# Study Questions: A Minibinder for a DUF3299 Domain-Containing Protein

The target is a DUF3299 domain-containing protein from Reichenbachiellaceae.

Target sequence: MLAIFLSLLFIPQLSGWELLSSVEIVMGYDDFMSAEVEQPKFSEQLKLREGKELTLEGFIIPLQQESDQDYFVLSRFPYQSCFFCGAAGPETVVEVYSDRQFRFTDERVRVTGKLRLNDDNPLHLFYILEDCQVTKLD

Starting binder sequence: PVYRWYPVMLRILEYQVEGFVEKTEDEEEKEMLKELAELAKEKLESGDKEDIKEAEEIMEMLKEFLKNN

A model of the two together, with the target as the first chain:
């Protein structure tokens, strides 16, 4: 009993970008697009983490021109190598919502927020972090 | 494949067009880029399938221009 319990404590759990990479991309017919499209199938690990804090480090891709900088994309990779340039998958980007203003930087940042999974709103990415705190990394 | 995140991608392109417009001296180029970005936005907002395809084409043109400049 104790030995079995201790063995379970050593089973690695995914975190950060590795957790987000556990999504399965499946083809499914979409009535609006009248085509087979790539859709997320979220893993059980992802479903268990929804609503909980997740910390990611990455690069800001800005979405806003105004002085209010509380909504942006965080990318695992620099823009030149990112998802939107066609070099990485959709599991490598998240939308970030923060209550505080944050000045843009092209340096790496650390973001901590509540994970939300999106498989039903086509206007948003697969992953959303809400109530985020953002810190510049050196 | 057609991706669900076209509106997010367009916001990224709009930001990058603004950055390029601020540094370029070619007024015709500035106006063309602004008009293409606005047209793509209008096409996406209509929700019509054919307009969405046209918006995708415009966004690819913008991406290619920004990549080469």
């Amino acid at each position: 009993m104790l030995a079995i319990f201790l063995s379970l404590l050593f089973i690695p759990q995914l975190s950060g970008w590795e957790l987000l990479s556990s999504v399965e991309i499946v083809m499914g017919y979409d009535d609006f697009m009248s085509a087979e499209v790539e859709q997320p199938k979220f893993s059980e690990q992802l479903k268990l983490r929804e609503g909980k804090e997740l910390t990611l480090e990455g690069f800001i891709i800005p979405l806003q021109q105004e002085s209010d900088q509380d909504y942006f994309v965080l990318s695992r990779f620099p823009y030149q190598s990112c998802f939107f340039c066609g070099a990485a998958g959709p599991e490598t980007v998240v939308e970030v919502y923060s209550d505080r203003q944050f000045r843009f930087t092209d340096e790496r940042v650390r973001v901590t927020g509540k994970l939300r999974l999106n498989d039903d709103n086509p206007l948003h990415l697969f992953y959303i972090l809400e109530d985020c705190q953002v810190t510049k990394l050196d | 494949p057609v991706y669900r995140w076209y509106p997010v991608m367009l916001r990224i392109l709009e930001y990058q067009v603004e950055g390029f417009v601020e540094k370029t001296e070619d007024e015709e180029e500035k106006e063309m880029l602004k008009e293409l970005a606005e047209l793509a936005k209008e096409k996406l907002e209509s929700g019509d399938k054919e307009d969405i395809k046209e918006a995708e084409e415009i966004m690819e043109m913008l991406k290619e221009f920004l990549k080469n400049n």

Every structure and every binding effect described here is computed; nothing has been measured in a laboratory.

## The opening loop and helix 1

Problem: The starting design is the first template. One candidate carries the mutation V2N, which puts a small polar side chain in place of a greasy one in the binder's opening loop. What happens to predicted binding?

Solution: It is essentially unchanged, so the template stays. Val2 rests against the target's Met33, whereas Asn2 only brushes the target's Glu38. The whole pose shifts as well: the binder's Arg4 gains contact with Val37 and Glu38, while Val8 loses Phe84 and Ile12 loses Ile61. These gains and losses may roughly cancel.

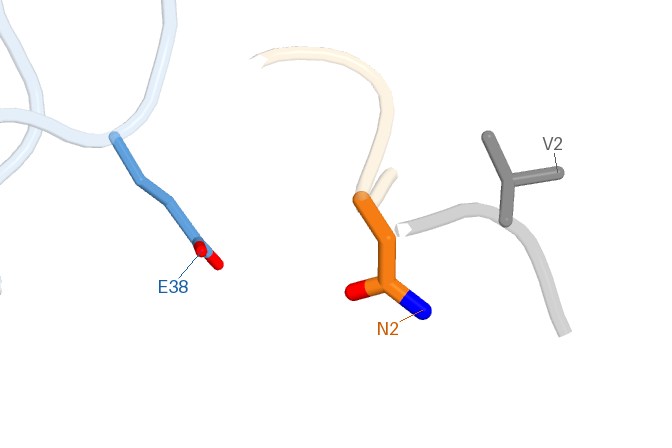
The V2N mutation, with the old side chain in gray, the new one in orange and the target's Glu38 in blue. Throughout, dashed lines are the polar contacts of just the one model drawn; the discussion ignores those that don't recur across predictions.

Problem: On the same template, V8M lengthens a hydrophobic side chain near the start of helix 1. Does the extra reach matter?

Solution: The predicted effect is neutral, and the template stays. Val8 packs against the target's Phe84 and Leu125. Met8 keeps both and also reaches Leu63, Val73 and Glu95. Both side chains are hydrophobic, which probably suits this greasy patch, but the added contacts bring no predicted gain.

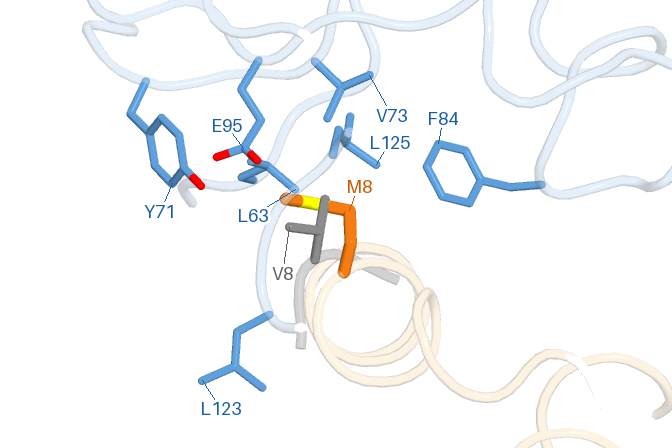
The V8M mutation, beside target residues including Leu63, Val73, Phe84 and Leu125.

Problem: E18Q removes a negative charge further along helix 1 and hardly alters the side chain's size. Is the charge important?

Solution: Apparently not: predicted binding is unchanged, and the template is kept. Glu18 and Gln18 both pack on the target's Gln65. Because that partner is uncharged, losing the charge plausibly costs little.

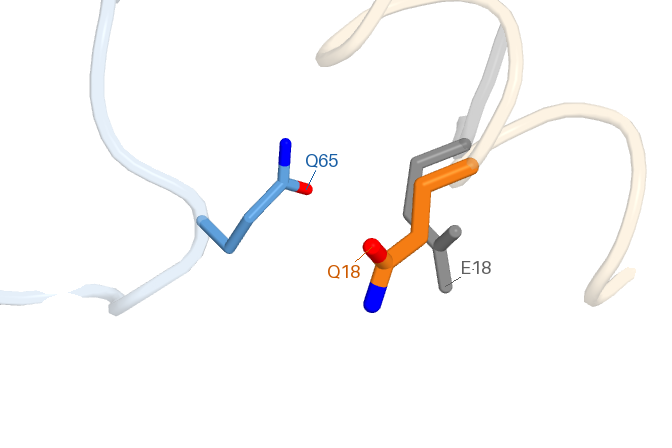
The E18Q mutation, beside the target's Gln65.

Problem: The next candidate combines Y3L + R4V + V8A + Y15N, two mutations in the loop and two in helix 1. All four side chains become smaller. How does the template compare?

Solution: The template is far ahead; predicted binding is strongly reduced. The model finds no dependable arrangement for the candidate, so its new contacts cannot be read. In the template, Arg4 packs on the target's Pro122, Val8 on Phe84 and Leu125, and Tyr15 on Pro62, Gln64 and Gln65, with a hydrogen bond from Tyr15's backbone to Gln65. Losing bulk at several places may be the trouble, but no single mutation can be blamed.

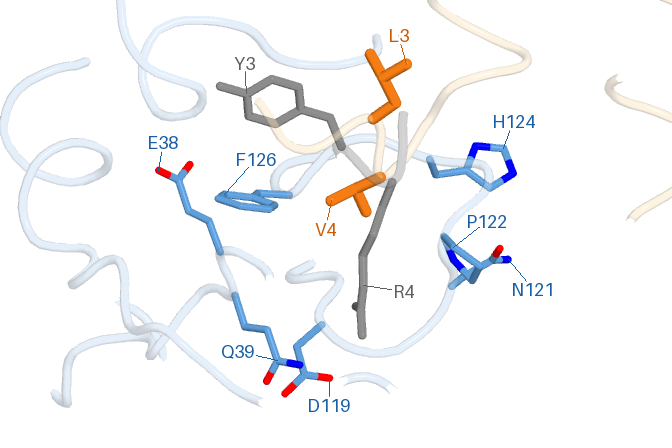
The Y3L and R4V mutations, laid onto the earlier design's pose near target residues including Glu38, Asn121, Pro122 and Phe126.

## Along helix 1 and across to helix 3

Problem: I12V trims a single carbon from a hydrophobic side chain in helix 1. Does the smaller residue help or hurt?

Solution: Predicted binding is improved, and I12V is carried into the template. The contacts do not explain why. Ile12 touches the target's Ile61, Leu63, Tyr79 and Phe84, while Val12 keeps only Ile61 and Phe84. Hydrogen bonds from the binder's Gln16 and Lys63 disappear too. Perhaps the slimmer side chain simply fits with less crowding.

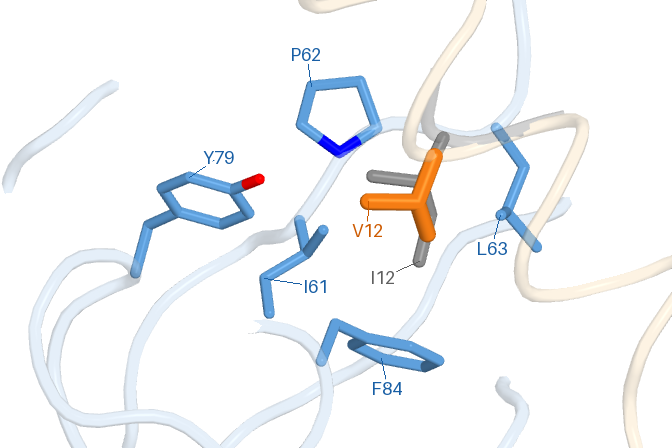
The I12V mutation, beside the target's Ile61, Pro62, Leu63, Tyr79 and Phe84.

Problem: With Val12 in place, a candidate adds R4K + R11E + Y15W + K49F. These span the loop, helix 1 and helix 3. What is the result?

Solution: The predicted effect is strongly negative, and the template is unchanged. Again the model gives no trustworthy pose. What is put at risk is clear from the template: Arg4 packs on the target's Pro122 and Phe126, Arg11 on Leu63 and Tyr71, and Tyr15 on Pro62 and Gln65, while Lys49 lies only lightly against Met33 and Ser34. This candidate alone cannot say which change does the damage.

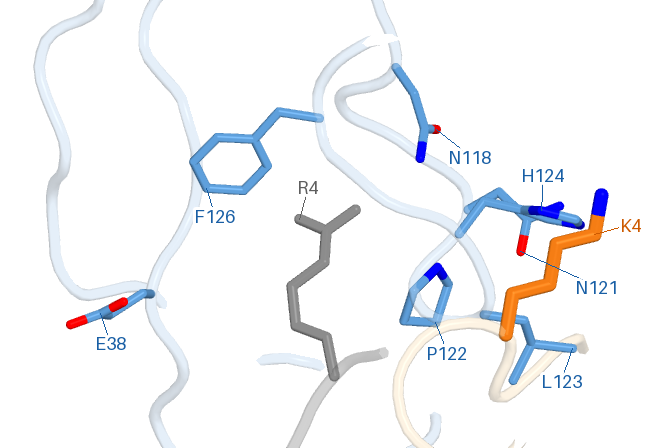
The R4K mutation, laid onto the earlier design's pose near target residues including Pro122, Leu123 and Phe126.

Problem: R11E now stands alone, reversing the charge in the middle of helix 1. Can the template absorb it?

Solution: No; predicted binding is strongly reduced, and Arg11 stays. Arg11 packs on the target's Leu63 and Tyr71, but Glu11 makes only faint contact with them. Glutamate's shorter side chain probably covers less of that surface. A new contact between the binder's Met9 and the target's Phe83 does not make up for it in the prediction.

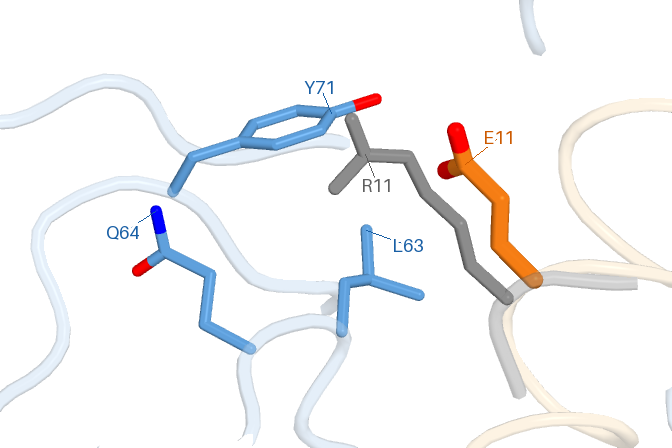
The R11E mutation, beside the target's Leu63, Gln64 and Tyr71.

## The loop near Glu38 and the inner face of helix 1

Problem: V2N returns, this time on the template with Val12. Is its effect the same as before?

Solution: It is not. Predicted binding is reduced, and Val2 is retained. Oddly, the local contacts look better: Val2 holds nothing steadily, while Asn2 packs on the target's Glu38 and its side chain hydrogen-bonds to that residue's backbone. Arg4 also gains a salt bridge with the target's Asp30, though Tyr3 loses Val37. The contacts do not account for the drop.

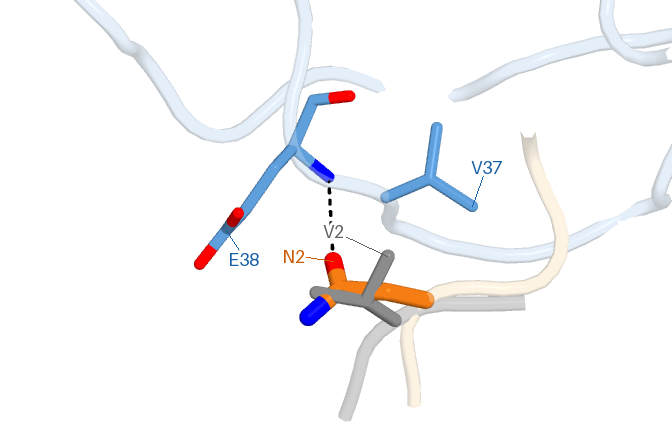
The V2N mutation on the later template, beside the target's Val37 and Glu38.

Problem: V8P places a rigid proline near the start of helix 1. Will it serve as well as valine?

Solution: Predicted binding is strongly reduced, so Val8 remains. It packs on the target's Leu63, Phe84 and Leu125, and no reliable pose emerges with Pro8. Proline is often awkward within a helix, which may contribute.

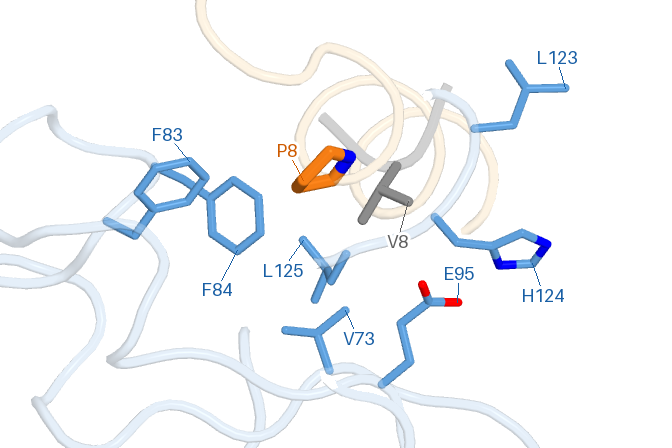
The V8P mutation, beside target residues including Phe83, Phe84, Leu123 and Leu125.

Problem: Q16D shortens a polar side chain in helix 1 and gives it a negative charge. How sensitive is this position?

Solution: Very, by this prediction: the effect is strongly negative, and Gln16 is kept. Gln16 packs on the target's Tyr79, and with Asp16 the model loses a credible pose. A shorter, charged side chain is probably a poorer neighbor for that aromatic ring.

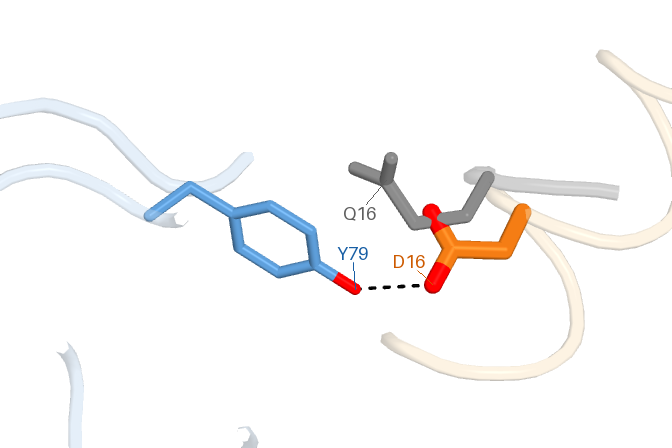
The Q16D mutation, beside the target's Tyr79.

Problem: R11V swaps the long, charged Arg11 for a short hydrophobic residue. Does removing the charge, rather than reversing it, work better?

Solution: It does not; predicted binding is again strongly reduced, and the template holds. Arg11's packing on the target's Leu63 and Tyr71 has no readable replacement, since the candidate's pose is uncertain. Valine, like glutamate, is shorter than arginine, so lost reach is a reasonable suspect.

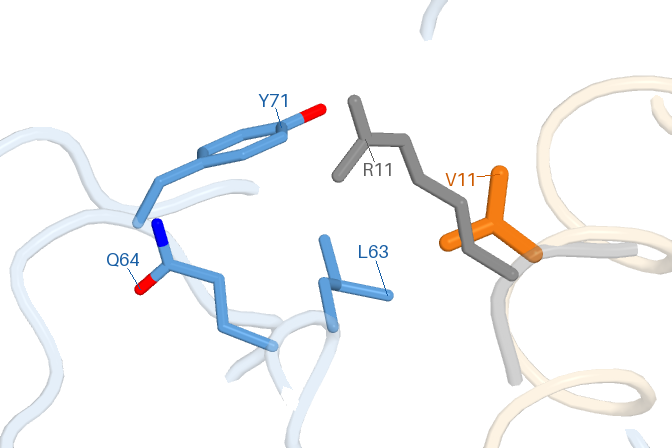
The R11V mutation, beside the target's Leu63, Gln64 and Tyr71.

## The loop beside Asp119 and Pro122

Problem: A candidate combines V2N + R4Y + W5G + R11E. Two of these have already been seen alone on this template. What do the four do together?

Solution: Predicted binding is improved, and all four enter the template. Arg4 touches the target's Pro122 and Phe126; Tyr4 keeps these, adds Pro40, Asn118, Asp119 and Asn121, and uses its side chain to hydrogen-bond to Asp119's backbone. Gly5 gives up Trp5's packing on Phe83, Pro90, Leu125 and Phe126, but keeps a backbone-to-backbone hydrogen bond with Pro122 and gains one with His124. Asn2 and Glu11 make only light contact. Since V2N and R11E are each unfavorable alone here, the gain presumably depends on R4Y, W5G or the combination, which this candidate cannot separate.

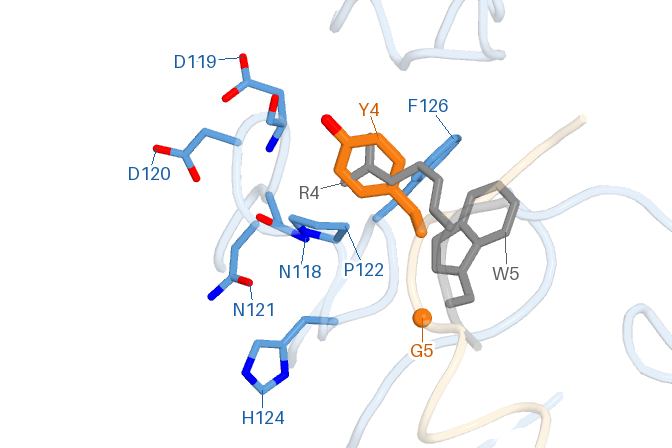
The R4Y and W5G mutations, beside target residues including Asn118, Asp119, Pro122, His124 and Phe126.

Problem: Y6L replaces an aromatic residue with a smaller hydrophobic one where helix 1 begins. Is the ring needed?

Solution: Seemingly not: predicted binding is improved, and Leu6 joins the template. Tyr6 and Leu6 both graze the target's Pro122, so direct contact does not explain the gain. The changes appear further along the helix, where Glu11 gains a backbone-to-backbone hydrogen bond with the target's Gln64 and packs on Gln65, and Glu14 packs on Gln64.

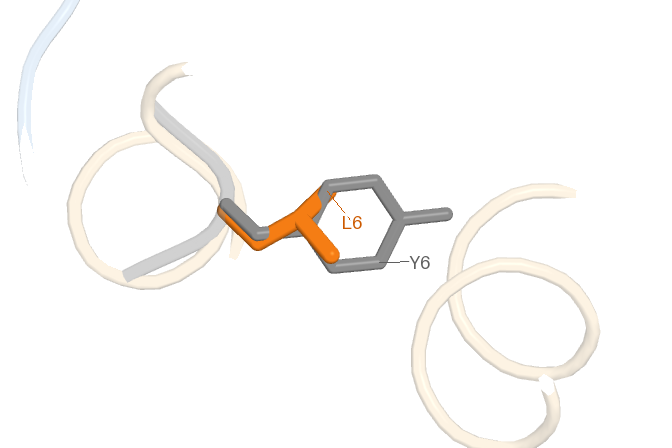
The Y6L mutation, with no target residue close enough to be drawn.

## The loop, helix 1 and helix 3 together

Problem: Y3V + L6V + G47F + K49Q changes the opening loop, helix 1, a second loop and helix 3. Does the updated template tolerate this?

Solution: Predicted binding is strongly reduced, and none of the four is kept. Val3 loses Tyr3's packing on the target's Met33 and Val37. Gln49 holds on to Ser34 but loses Phe32, Met33 and the hydrogen bond to Ser34 that Lys49 makes. Phe47 newly packs on Leu123, and position 6 still barely meets Pro122. The smaller residue at position 3 may be one cost, but the mutations are not separated.

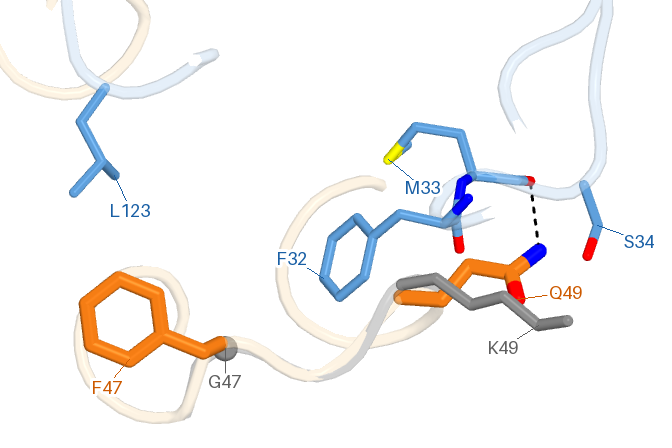
The G47F and K49Q mutations, beside the target's Phe32, Met33, Ser34 and Leu123.

Problem: Y4R puts arginine back at position 4, now among the newer loop residues. Can it replace tyrosine?

Solution: Predicted binding is strongly reduced, so Tyr4 stays. Arg4 forms hydrogen bonds with the target's Gln39 and Asn121's backbone, and packs on Pro122 and Phe126. It loses Tyr4's packing on Pro40, Asn118 and Asp119, along with the hydrogen bond to Asp119's backbone. The aromatic ring's broad surface is probably worth more here than arginine's polar links.

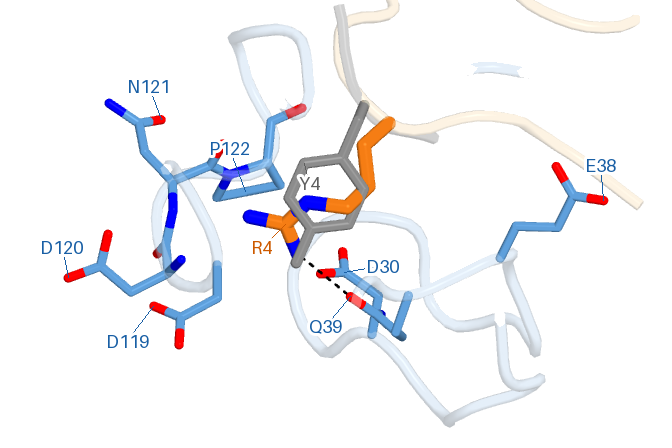
The Y4R mutation, beside target residues including Gln39, Asp119, Asn121 and Pro122.

Problem: V8P is tried again on the current template. Does the new background rescue proline?

Solution: Not enough: predicted binding is still reduced, though less severely than before, and Val8 is kept. Pro8 retains contact with the target's Phe84 and Leu125 and adds Val73, so its own contacts do not explain the loss. Elsewhere, Glu11 loses its backbone link to Gln64, Asn2 loses Glu38 and Val12 loses Ile61.

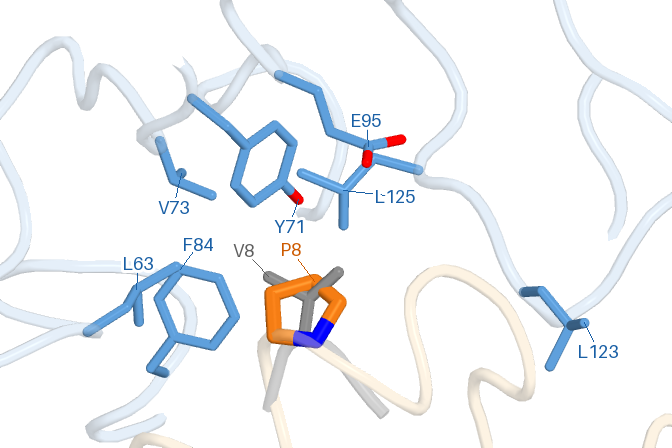
The V8P mutation on the later template, beside target residues including Val73, Phe84 and Leu125.

Problem: P1M + L6F + E11L + Q16R alters the first residue and three positions in helix 1. What follows?

Solution: The predicted effect is strongly negative, and the template is unchanged. Met1 loses Pro1's backbone hydrogen bond with the target's Glu38. Leu11 still packs on Leu63 but loses Glu11's links to Gln64 and Gln65, as expected of a side chain with no polar group to offer Gln65. Phe6 gains Met33, and Arg16 still packs on Tyr79. The harm cannot be assigned to one mutation.

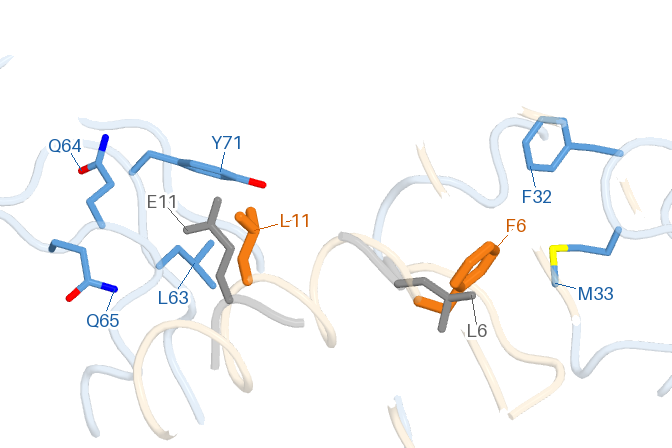
The L6F and E11L mutations, beside target residues including Met33, Leu63, Gln64 and Gln65.

Problem: P1F + N2M + E11P + Y15M makes two changes in the loop and two in helix 1. Does added hydrophobic character help?

Solution: Predicted binding is strongly reduced, and the template is retained. Phe1 only skims the target's Glu38, and Met2 has no lasting contact there. Pro11 barely meets Leu63 and loses the links to Gln64 and Gln65, while Met15 keeps Pro62 but trades Leu63 for Tyr79. Losing polar partners near Glu38 and Gln65 may matter, though the four effects remain entangled.

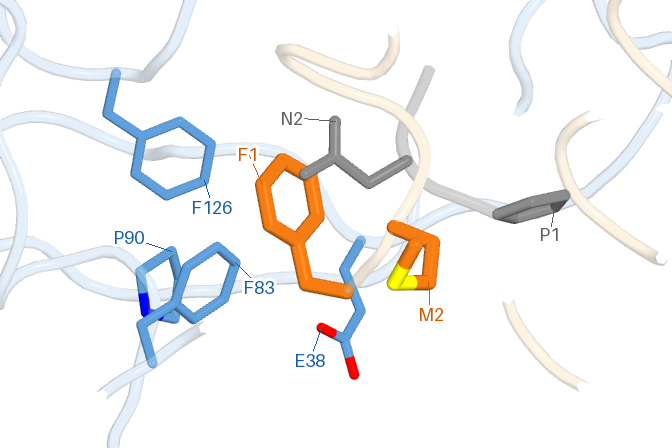
The P1F and N2M mutations, with the old binder laid onto the new pose, beside the target's Glu38, Phe83, Pro90 and Phe126.

## The finished design

The best design overall is the template that carries V2N + R4Y + W5G + Y6L + R11E + I12V. Its predicted binding is greatly improved over the starting design, and its modelled interface is confident.

Final binder sequence: PNYYGLPVMLEVLEYQVEGFVEKTEDEEEKEMLKELAELAKEKLESGDKEDIKEAEEIMEMLKEFLKNN

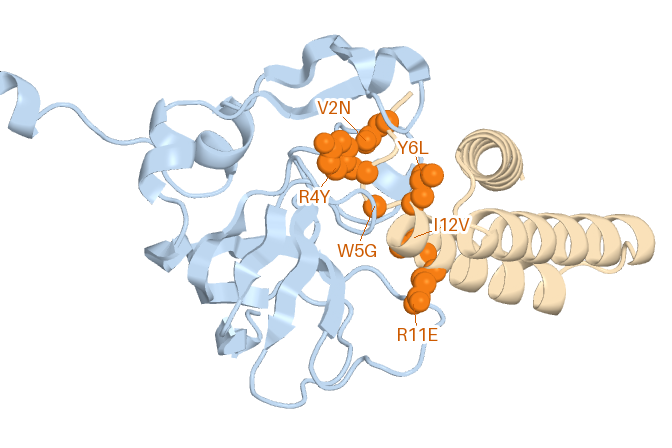
The whole final complex, with the target in pale blue, the binder in pale orange and the side chains that differ from the start as orange spheres.

## What this target wants from a binder

The predictions favor an aromatic residue at position 4, where Tyr4 spreads across the target's Pro40, Asn118 to Asn121 and Phe126. Arginine in its place is costly in the final setting. Gly5 beside it offers backbone links to Pro122 and His124, but its own value is never isolated.

Along helix 1, position 8 wants a flexible hydrophobic side chain against Phe84 and Leu125. Valine and methionine score alike, while proline is unfavorable in both backgrounds. Val12 is preferred to isoleucine near Ile61 and Phe84, and Leu6 to tyrosine, even though neither gain is explained by contacts. Gln16 suits Tyr79, and aspartate there is best avoided.

Some positions depend on their surroundings. Arg11 cannot be exchanged alone for glutamate or valine in the earlier template, yet Glu11 belongs to the final design, where it engages Gln64 and Gln65. Asn2 is neutral or unfavorable alone, but is part of a favorable combination. Position 18 accepts either glutamate or glutamine in the one background tested.

Tyr3, Tyr15 and Lys49 contact the target in the final model, and every candidate that changes them fares much worse. Those changes always come in groups, so keeping these residues is a cautious choice rather than a proven need.